Variants of a nanobody against a Flavobacteriaceae thioredoxin

Target, thioredoxin from Flavobacteriaceae: MTKFEALIQSDQFVLVDFFATWCGPCQMQAPVLEEVKATLKDEITIIKIDVDKNQALTAQYSTQYNMRGVPTLMLFRQGKLLWKQSGYTDKQTLLYQFDQFKNKY

Starting nanobody, numbered sequentially along the chain: EVQLVESGGGLVQPGRSLTLSCAASGFSLSEGLSGWYRQAPGKQRELVAAIDREGTYYADSVKGRFTISRDNAKNSIYLQMNSLRPEDTALYYCARLLLNRGGRFENYWGQGTQVTVSS

Modelled complex:
């Protein structure tokens, strides 16, 4: 089990950002995720996956969770995909979505 | 037209070996990720082995038994399957994943080749 797999299987809320360095919307997403981390601190773990450097992992998750492109955000806890969002997602939307799942799980 | 054609499947006894082949036309397998998926009846399709410019990947269930290789001159990939078990029974698909310049994945699949491991 990789460190990545161990984290998404854990009791932590893990937000995964699948991105490419040359992708404009992905570049816009990065500072938003920094702000989300600053707001939520220890409530969330944020992992960024460069799809060009992690092609096997990307292929696995693309098949399993129907990921169509970048950026794609996925929220995990205890190995379960809680939600997935394709495309750029602003801070208010991310915080709202997290609050909904935090109170439920 | 883009095609992926798998071959080499069949019925074999447990403990035996098979080699699967996949030939590509209409695009180069040297770009992006190429690999083998399998799907047993009633199960989700799972990635078994893959190869890109950085190296190889294997699912835990096949590590040490399966080996993926690529021949760029023949635009082909292969899966050497040793020590086959009944749980390896599945339809095996050749596939290619490429992230295009628009940020969208281009996924191609072959028709699949059946591997059945049974006494």
């Amino acid at each position: 089990m990789t460190k990545f797999e161990a984290l998404i299987q854990s009791d932590q809320f893990v937000l995964v950002d699948f991105f490419a360095t040359w992708c404009g919307p992905c570049q816009m997403q990065a500072p938003v995720l920094e702000e989300v981390k600053a707001t939520l601190k220890d409530e969330i773990t944020i992992i960024k996956i460069d799809v060009d450097k992690n092609q096997a992992l990307t292929a696995q998750y693309s098949t399993q969770y129907n990921m169509r492109g970048v950026p794609t955000l996925m929220l995990f806890r205890q190995g379960k995909l809680l939600w997935k969002q394709s495309g750029y997602t602003d801070k208010q939307t991310l915080l709202y979505q997290f609050d909904q799942f935090k109170n439920k799980y | 037209e883009v095609q992926l054609v798998e071959s080499g499947g069949g019925l074999v006894q447990p403990g035996r070996s098979l080699t699967l082949s996949c030939a590509a036309s209409g695009f180069s397998l040297s770009e992006g990720l190429s690999g083998w998926y399998r799907q047993a009846p009633g199960k989700q399709r799972e990635l078994v082995a893959a190869i890109d410019r950085e190296g190889t990947y294997y699912a835990d269930s096949v590590k040490g038994r399966f080996t993926i290789s690529r021949d760029n001159a023949k635009n082909s990939i292969y899966l050497q399957m040793n020590s086959l078990r009944p749980e390896d029974t599945a339809l095996y698909y050749c596939a290619r994943l490429l992230l295009n310049r628009g940020g969208r994945f281009e996924n191609y699949w072959g028709q699949g080749t059946q591997v059945t491991v049974s006494s």

All structures and outcomes described here were computed, by predicting each complex and scoring its interface, and none was measured.

1. The first variant carried F105W. In the nanobody's CDR3, Phe105 lay against target Thr58, Met67, Arg68 and Gly69, and its backbone hydrogen-bonded to that of Arg68. The variant ranked lower than the starting design, which remained the incumbent. No reliable binding geometry emerged with tryptophan, so its contacts could not be read. The double ring may have been too bulky for this site.

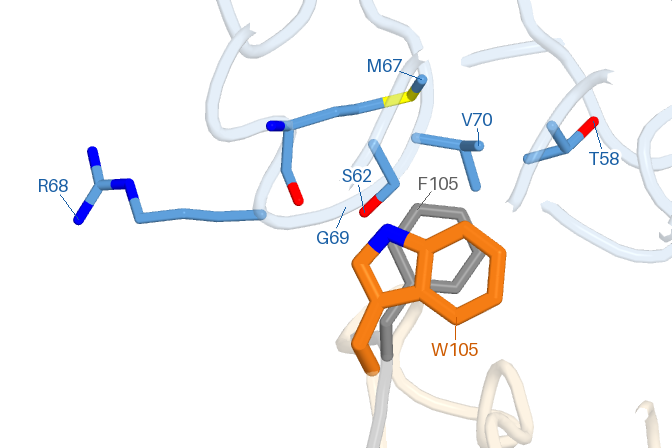
F105W among target Thr58, Ser62, Met67, Arg68, Gly69 and Val70, with the old side chain gray, the new one orange and target residues blue. In every panel, a dashed line is a polar contact in that particular model; the text counts only contacts that most of the models share.

2. D52F+G103D altered two binder loops. Asp52 in CDR2 had only grazed target Gln55, while Gly103 in CDR3 shared a backbone hydrogen bond with target Val70. Predicted affinity decreased, and neither mutation was kept. The complex could not be modelled with confidence. A large ring beside Gln55 or a charge near nonpolar Val70 could have been responsible, but the two effects were not separated.

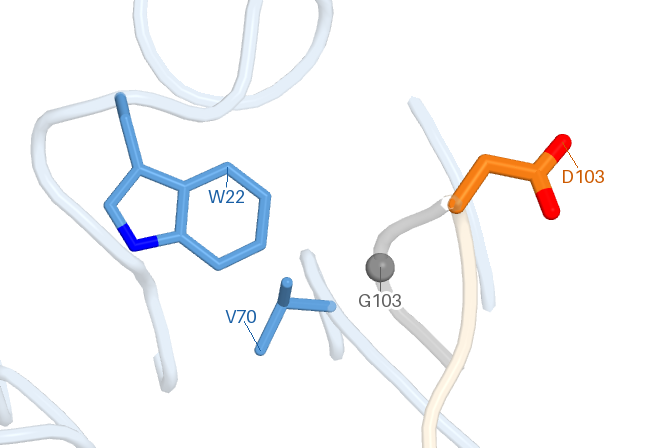
G103D near target Trp22 and Val70, with the variant superimposed on the incumbent's pose.

3. D52N replaced the carboxylate of binder Asp52, in marginal contact with target Gln55, with an amide. Predicted affinity rose sharply, and the variant became the incumbent. Asn52 formed a hydrogen bond to Gln55, although binder Leu33 lost its contact with target Ala56. Asparagine can donate as well as accept hydrogen bonds and is easier to desolvate than aspartate, which probably suited a neutral glutamine partner.

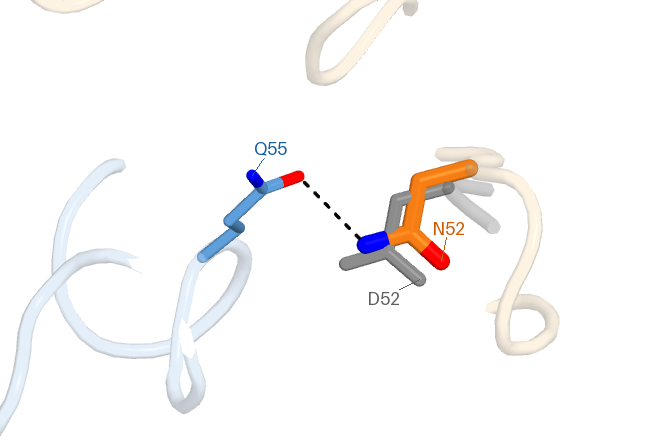
D52N beside target Gln55.

4. E54R reversed the charge of Glu54, a CDR2 residue with no consistent target contact. The ranking was essentially unchanged, and glutamate was retained. Arg54 merely brushed the target's Asp52 and Lys53. So loose an approach to a pair of opposite charges presumably offered little net attraction.

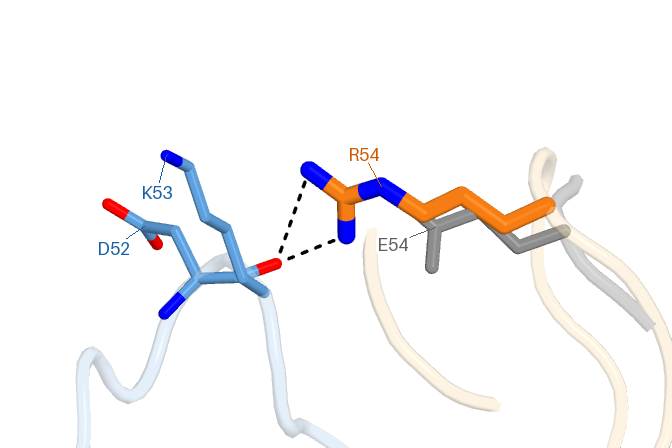
E54R with target Asp52 and Lys53.

5. L97F enlarged Leu97 in CDR3, which rested on Ala59 in a target helix. The variant was superior by the score and took over as incumbent. Phe97 covered target Thr58 as well as Ala59, and binder Leu33 regained its contact with target Ala56. Better nonpolar fit along the helix was a plausible cause, whether it came from the ring itself or from the settling of nearby residues.

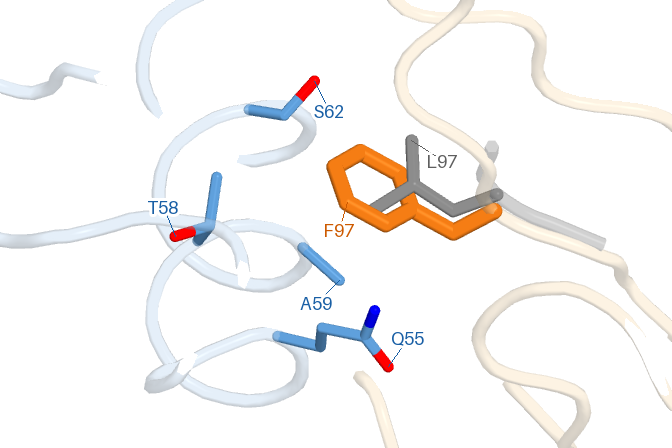
L97F alongside target Gln55, Thr58, Ala59 and Ser62.

6. F97I exchanged the binder ring lying on target Thr58 and Ala59 for a branched aliphatic side chain. Predicted affinity held about level, so Phe97 stayed. Ile97 only skimmed target Ala59 and Thr63. Binder Trp109 came to rest on Thr63, while binder Tyr37 lost its hydrogen bond to that residue. An aromatic ring was apparently dispensable here, perhaps because adjustments around another hydrophobic residue compensated.

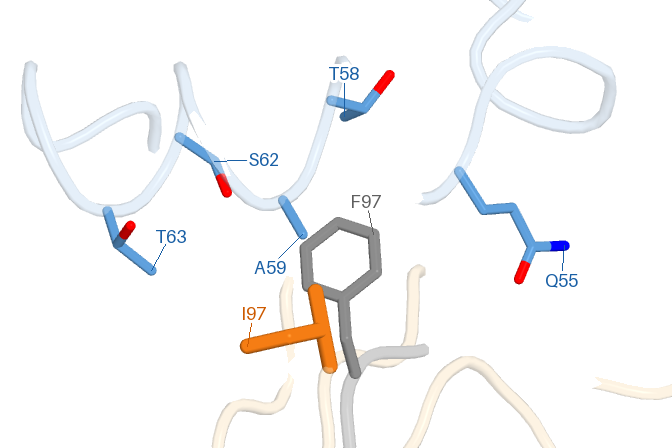
F97I facing target Gln55, Thr58, Ala59, Ser62 and Thr63.

7. E31Y placed an aromatic residue in CDR1, where Glu31 had made no lasting contact with the target. This mutation was expected to reduce affinity and was dropped. Tyr31 did not engage the target either, and the only new contact was between binder Phe105 and target Val70. The contacts did not explain the decline.

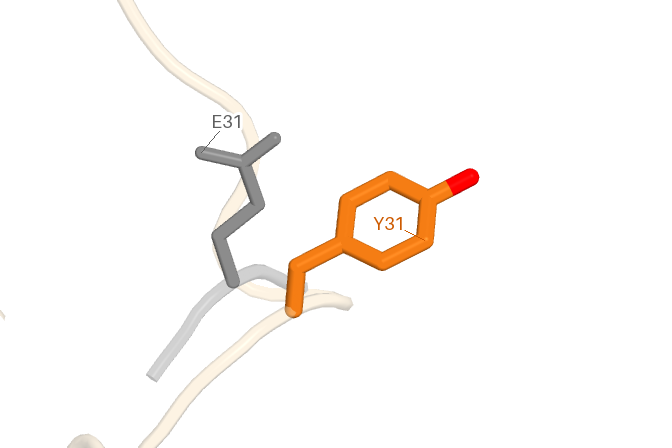
E31Y, with no target residue near enough to be drawn.

8. N52D+Y57W changed two CDR2 residues. Asn52 had hydrogen-bonded to target Gln55, and Tyr57 had lain against target Ala56 and Gln60, with a hydrogen bond to the latter. The pair ranked far lower, leaving the incumbent in place. Asp52 scarcely reached Gln55 and Trp57 touched only Ala56, though binder Phe97 gained target Ser62. Both glutamines had thus lost these hydrogen bonds. Given variant 3, the return to aspartate probably accounted for much of the cost.

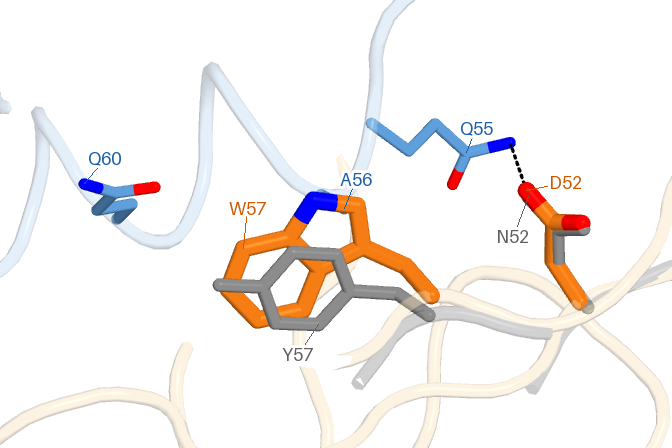
N52D+Y57W opposite target Gln55, Ala56 and Gln60.

9. S34A+G103L combined a mutation at CDR1 Ser34, which had no stable target contact, with one at CDR3 Gly103, whose backbone bonded to that of target Val70. Predicted affinity increased, and both were carried forward. Leu103 kept the backbone bond and nestled against target Trp22, Cys23, Pro25 and Val70, while Ala34 stayed out of contact. Binder Phe97 gained target Ser62, and framework Tyr37 lost its interactions with target Ala59 and Thr63. Covering the hydrophobic patch around Trp22 was the likeliest benefit, although neither mutation was tested alone.

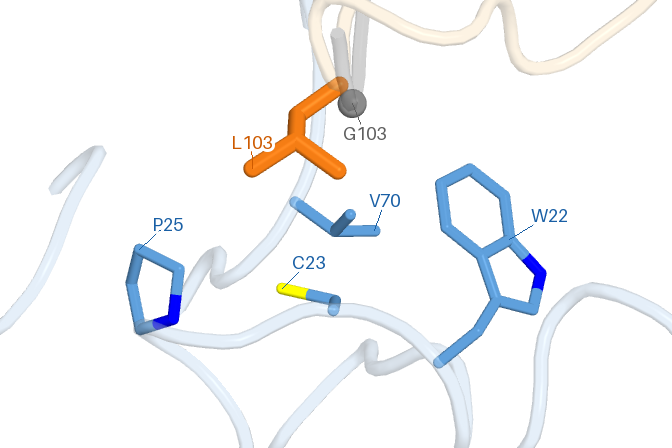
G103L with target Trp22, Cys23, Pro25 and Val70.

10. L33N put a polar side chain of similar size in place of CDR1 Leu33, which sat against target Gln55 and Ala56. The variant was markedly inferior by the score and was set aside. Asn33 retained only Gln55. Elsewhere in the binder, Leu47 and Tyr57 lost their respective packing and hydrogen bond with target Gln60, and Phe97 left target Thr58. The nonpolar leucine seemed to help seat this whole face on the helix.

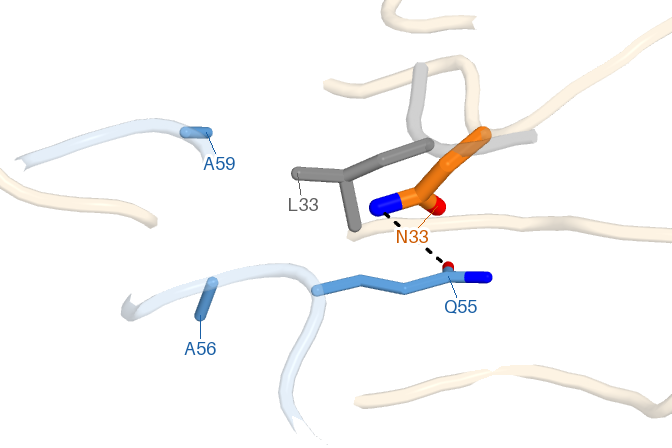
L33N next to target Gln55, Ala56 and Ala59.

11. N107S shortened Asn107, a CDR3 residue in glancing contact with target Ser62. Predicted affinity fell, and the incumbent stood. Ser107 had no persistent partner on the target, and no other contacts changed. The longer amide may have supplied a weak polar interaction, though so faint a contact was thin evidence for a cause.

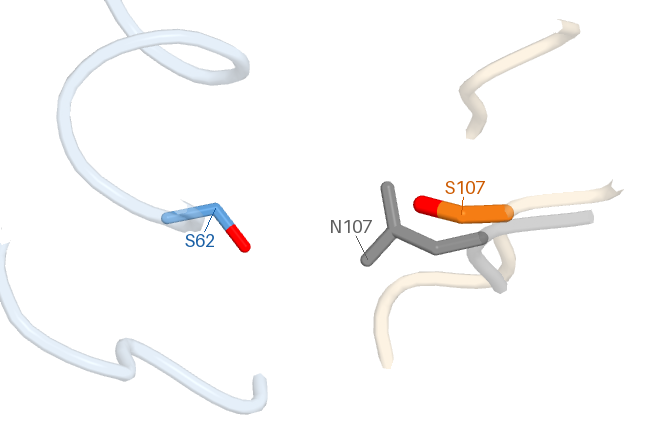
N107S near target Ser62.

12. L99F introduced a ring at CDR3 Leu99, which had packed against target Trp22 and Val70. The mutation was expected to reduce affinity greatly and was not adopted. Phe99 abandoned both partners for target Val51, Gln55, Thr58 and Ala59. Binder Tyr37 recovered its interactions with the helix, but Leu33 lost target Ala56, and Phe97 lost target Thr58 and Ser62. The ring probably did not fit the leucine's niche and disturbed its neighbours by lodging elsewhere.

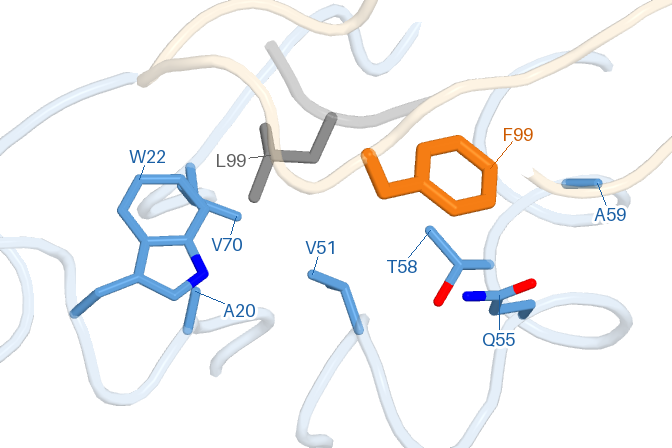
L99F amid target Trp22, Val51, Gln55, Thr58, Ala59 and Val70.

13. Y57W was made on its own, at the CDR2 tyrosine that contacted target Ala56 and hydrogen-bonded to target Gln60. The variant ranked about even with the incumbent, which kept Tyr57. Trp57 lacked the hydrogen bond but lay across both Ala56 and Gln60, so broader packing may have made up the difference. This also pointed to N52D as the main liability in variant 8, although the background had since changed.

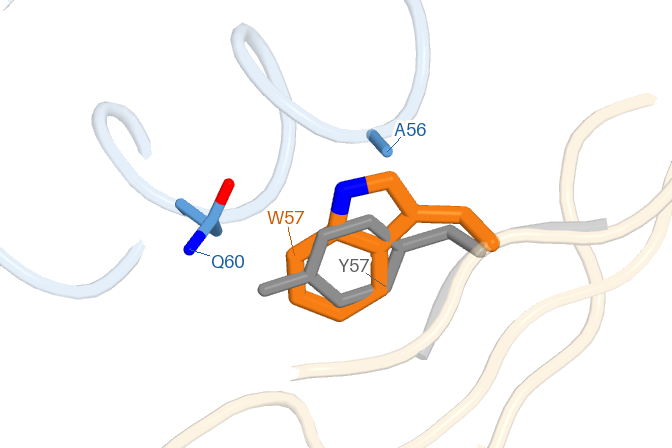
Y57W beside target Ala56 and Gln60.

14. Y57M substituted a flexible, nonaromatic chain for the same binder tyrosine, the partner of target Ala56 and Gln60. Predicted affinity fell steeply, and tyrosine again stayed. Met57 reached only Ala56. Framework Leu47 parted from Ala56 and Gln60, and binder Phe97 from target Thr58, while binder Phe105 and Asn107 picked up target Ser62. Together with the tryptophan result, this suggested a need for a broad, rigid ring that reached Gln60.

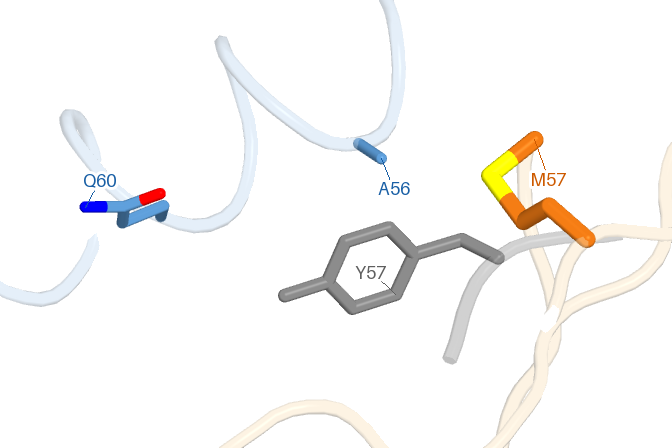
Y57M beside target Ala56 and Gln60.

15. F105E put a carboxylate at binder Phe105, which contacted target Thr58, Met67, Arg68 and Gly69 and shared a backbone hydrogen bond with Arg68. The variant ranked far lower and was discarded. Prediction gave no dependable arrangement of the complex. Any attraction to Arg68 presumably failed to repay the loss of the ring and the cost of burying a charge. With tryptophan also disfavored, the site appeared selective for both size and nonpolar character.

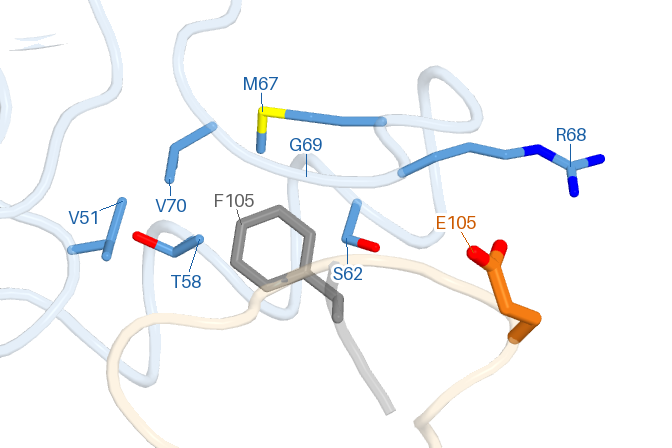
F105E superimposed on the incumbent's pose, among target residues including Thr58, Met67, Arg68 and Gly69.

16. N52S+R104W changed binder Asn52, the hydrogen-bond partner of target Gln55, and CDR3 Arg104, whose positive charge lay close to that of target Arg68. By the score the pair was far inferior, and the incumbent was retained. Ser52 still bonded to Gln55, and Trp104 leaned on Arg68 with the like-charge pairing gone. These contacts did not account for the loss, which could not be assigned to either mutation.

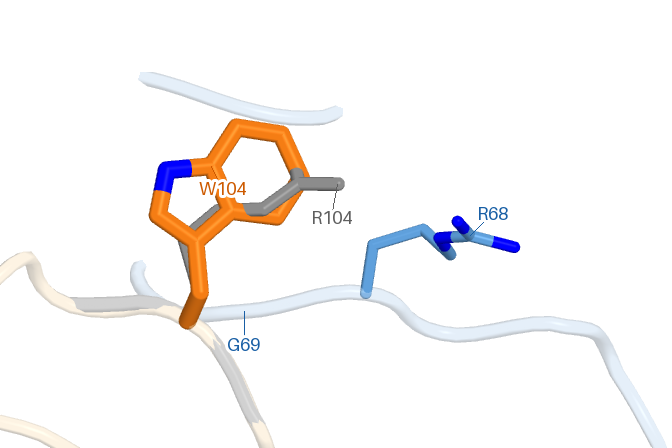
R104W with target Arg68 and Gly69.

17. F97T placed a small polar residue at binder Phe97, which by then spanned target Thr58, Ala59 and Ser62. Predicted affinity decreased, and phenylalanine was kept. Thr97 made no sustained contact with the target, although binder Arg45 newly touched target Thr63. Since isoleucine, also branched, had been tolerated earlier, threonine probably lacked sufficient hydrophobic bulk.

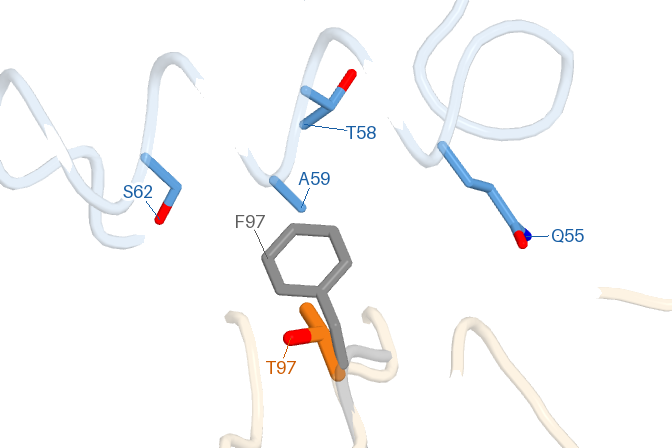
F97T facing target Gln55, Thr58, Ala59 and Ser62.

The best design overall was variant 9, which carried S34A+D52N+L97F+G103L. It ranked far higher than the starting nanobody, and its interface was predicted with confidence.

Final sequence: EVQLVESGGGLVQPGRSLTLSCAASGFSLSEGLAGWYRQAPGKQRELVAAINREGTYYADSVKGRFTISRDNAKNSIYLQMNSLRPEDTALYYCARFLLNRGLRFENYWGQGTQVTVSS

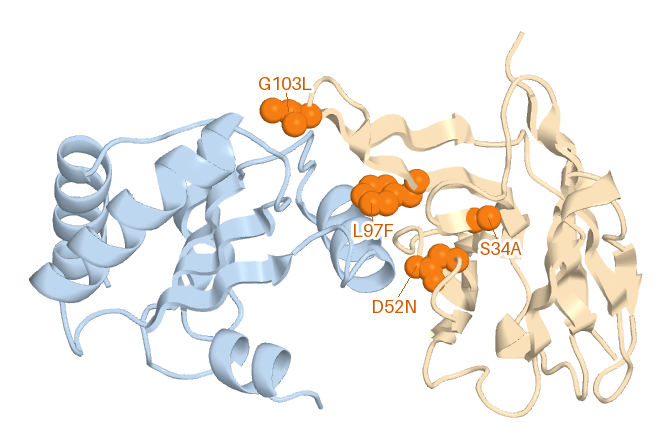
The whole final complex, with the target pale blue, the binder pale orange and the side chains that differ from the start as orange spheres.

The predictions favored a binder that engaged both a target helix and the adjoining loops. Along the helix, from target Gln55 to Ser62, they preferred nonpolar leucine at binder position 33, a neutral amide at 52 to hydrogen-bond with Gln55, and an aromatic ring at 57 to reach Ala56 and Gln60, alongside framework Leu47. Position 97 called for a sizeable hydrophobic residue, with phenylalanine and isoleucine ranking alike.

On the target loops, the favored CDR3 placed Leu99 against target Trp22 and Val70, and Phe105 against target Met67 to Gly69, with backbone hydrogen bonds from positions 103 and 105 to Val70 and Arg68. Leucine at 103, assessed only together with Ala34, covered the patch around target Trp22 and Pro25. At the binder's margins, Glu31 was preferred to tyrosine and Asn107 to serine, for unclear reasons.

The predictions disfavored the polar or charged replacements tried at binder positions 33, 97 and 105, as well as aspartate at 52, methionine at 57 and the combination of Ser52 with Trp104. They also disfavored added bulk at 99 and 105, where a nonpolar side chain apparently had to match the space available.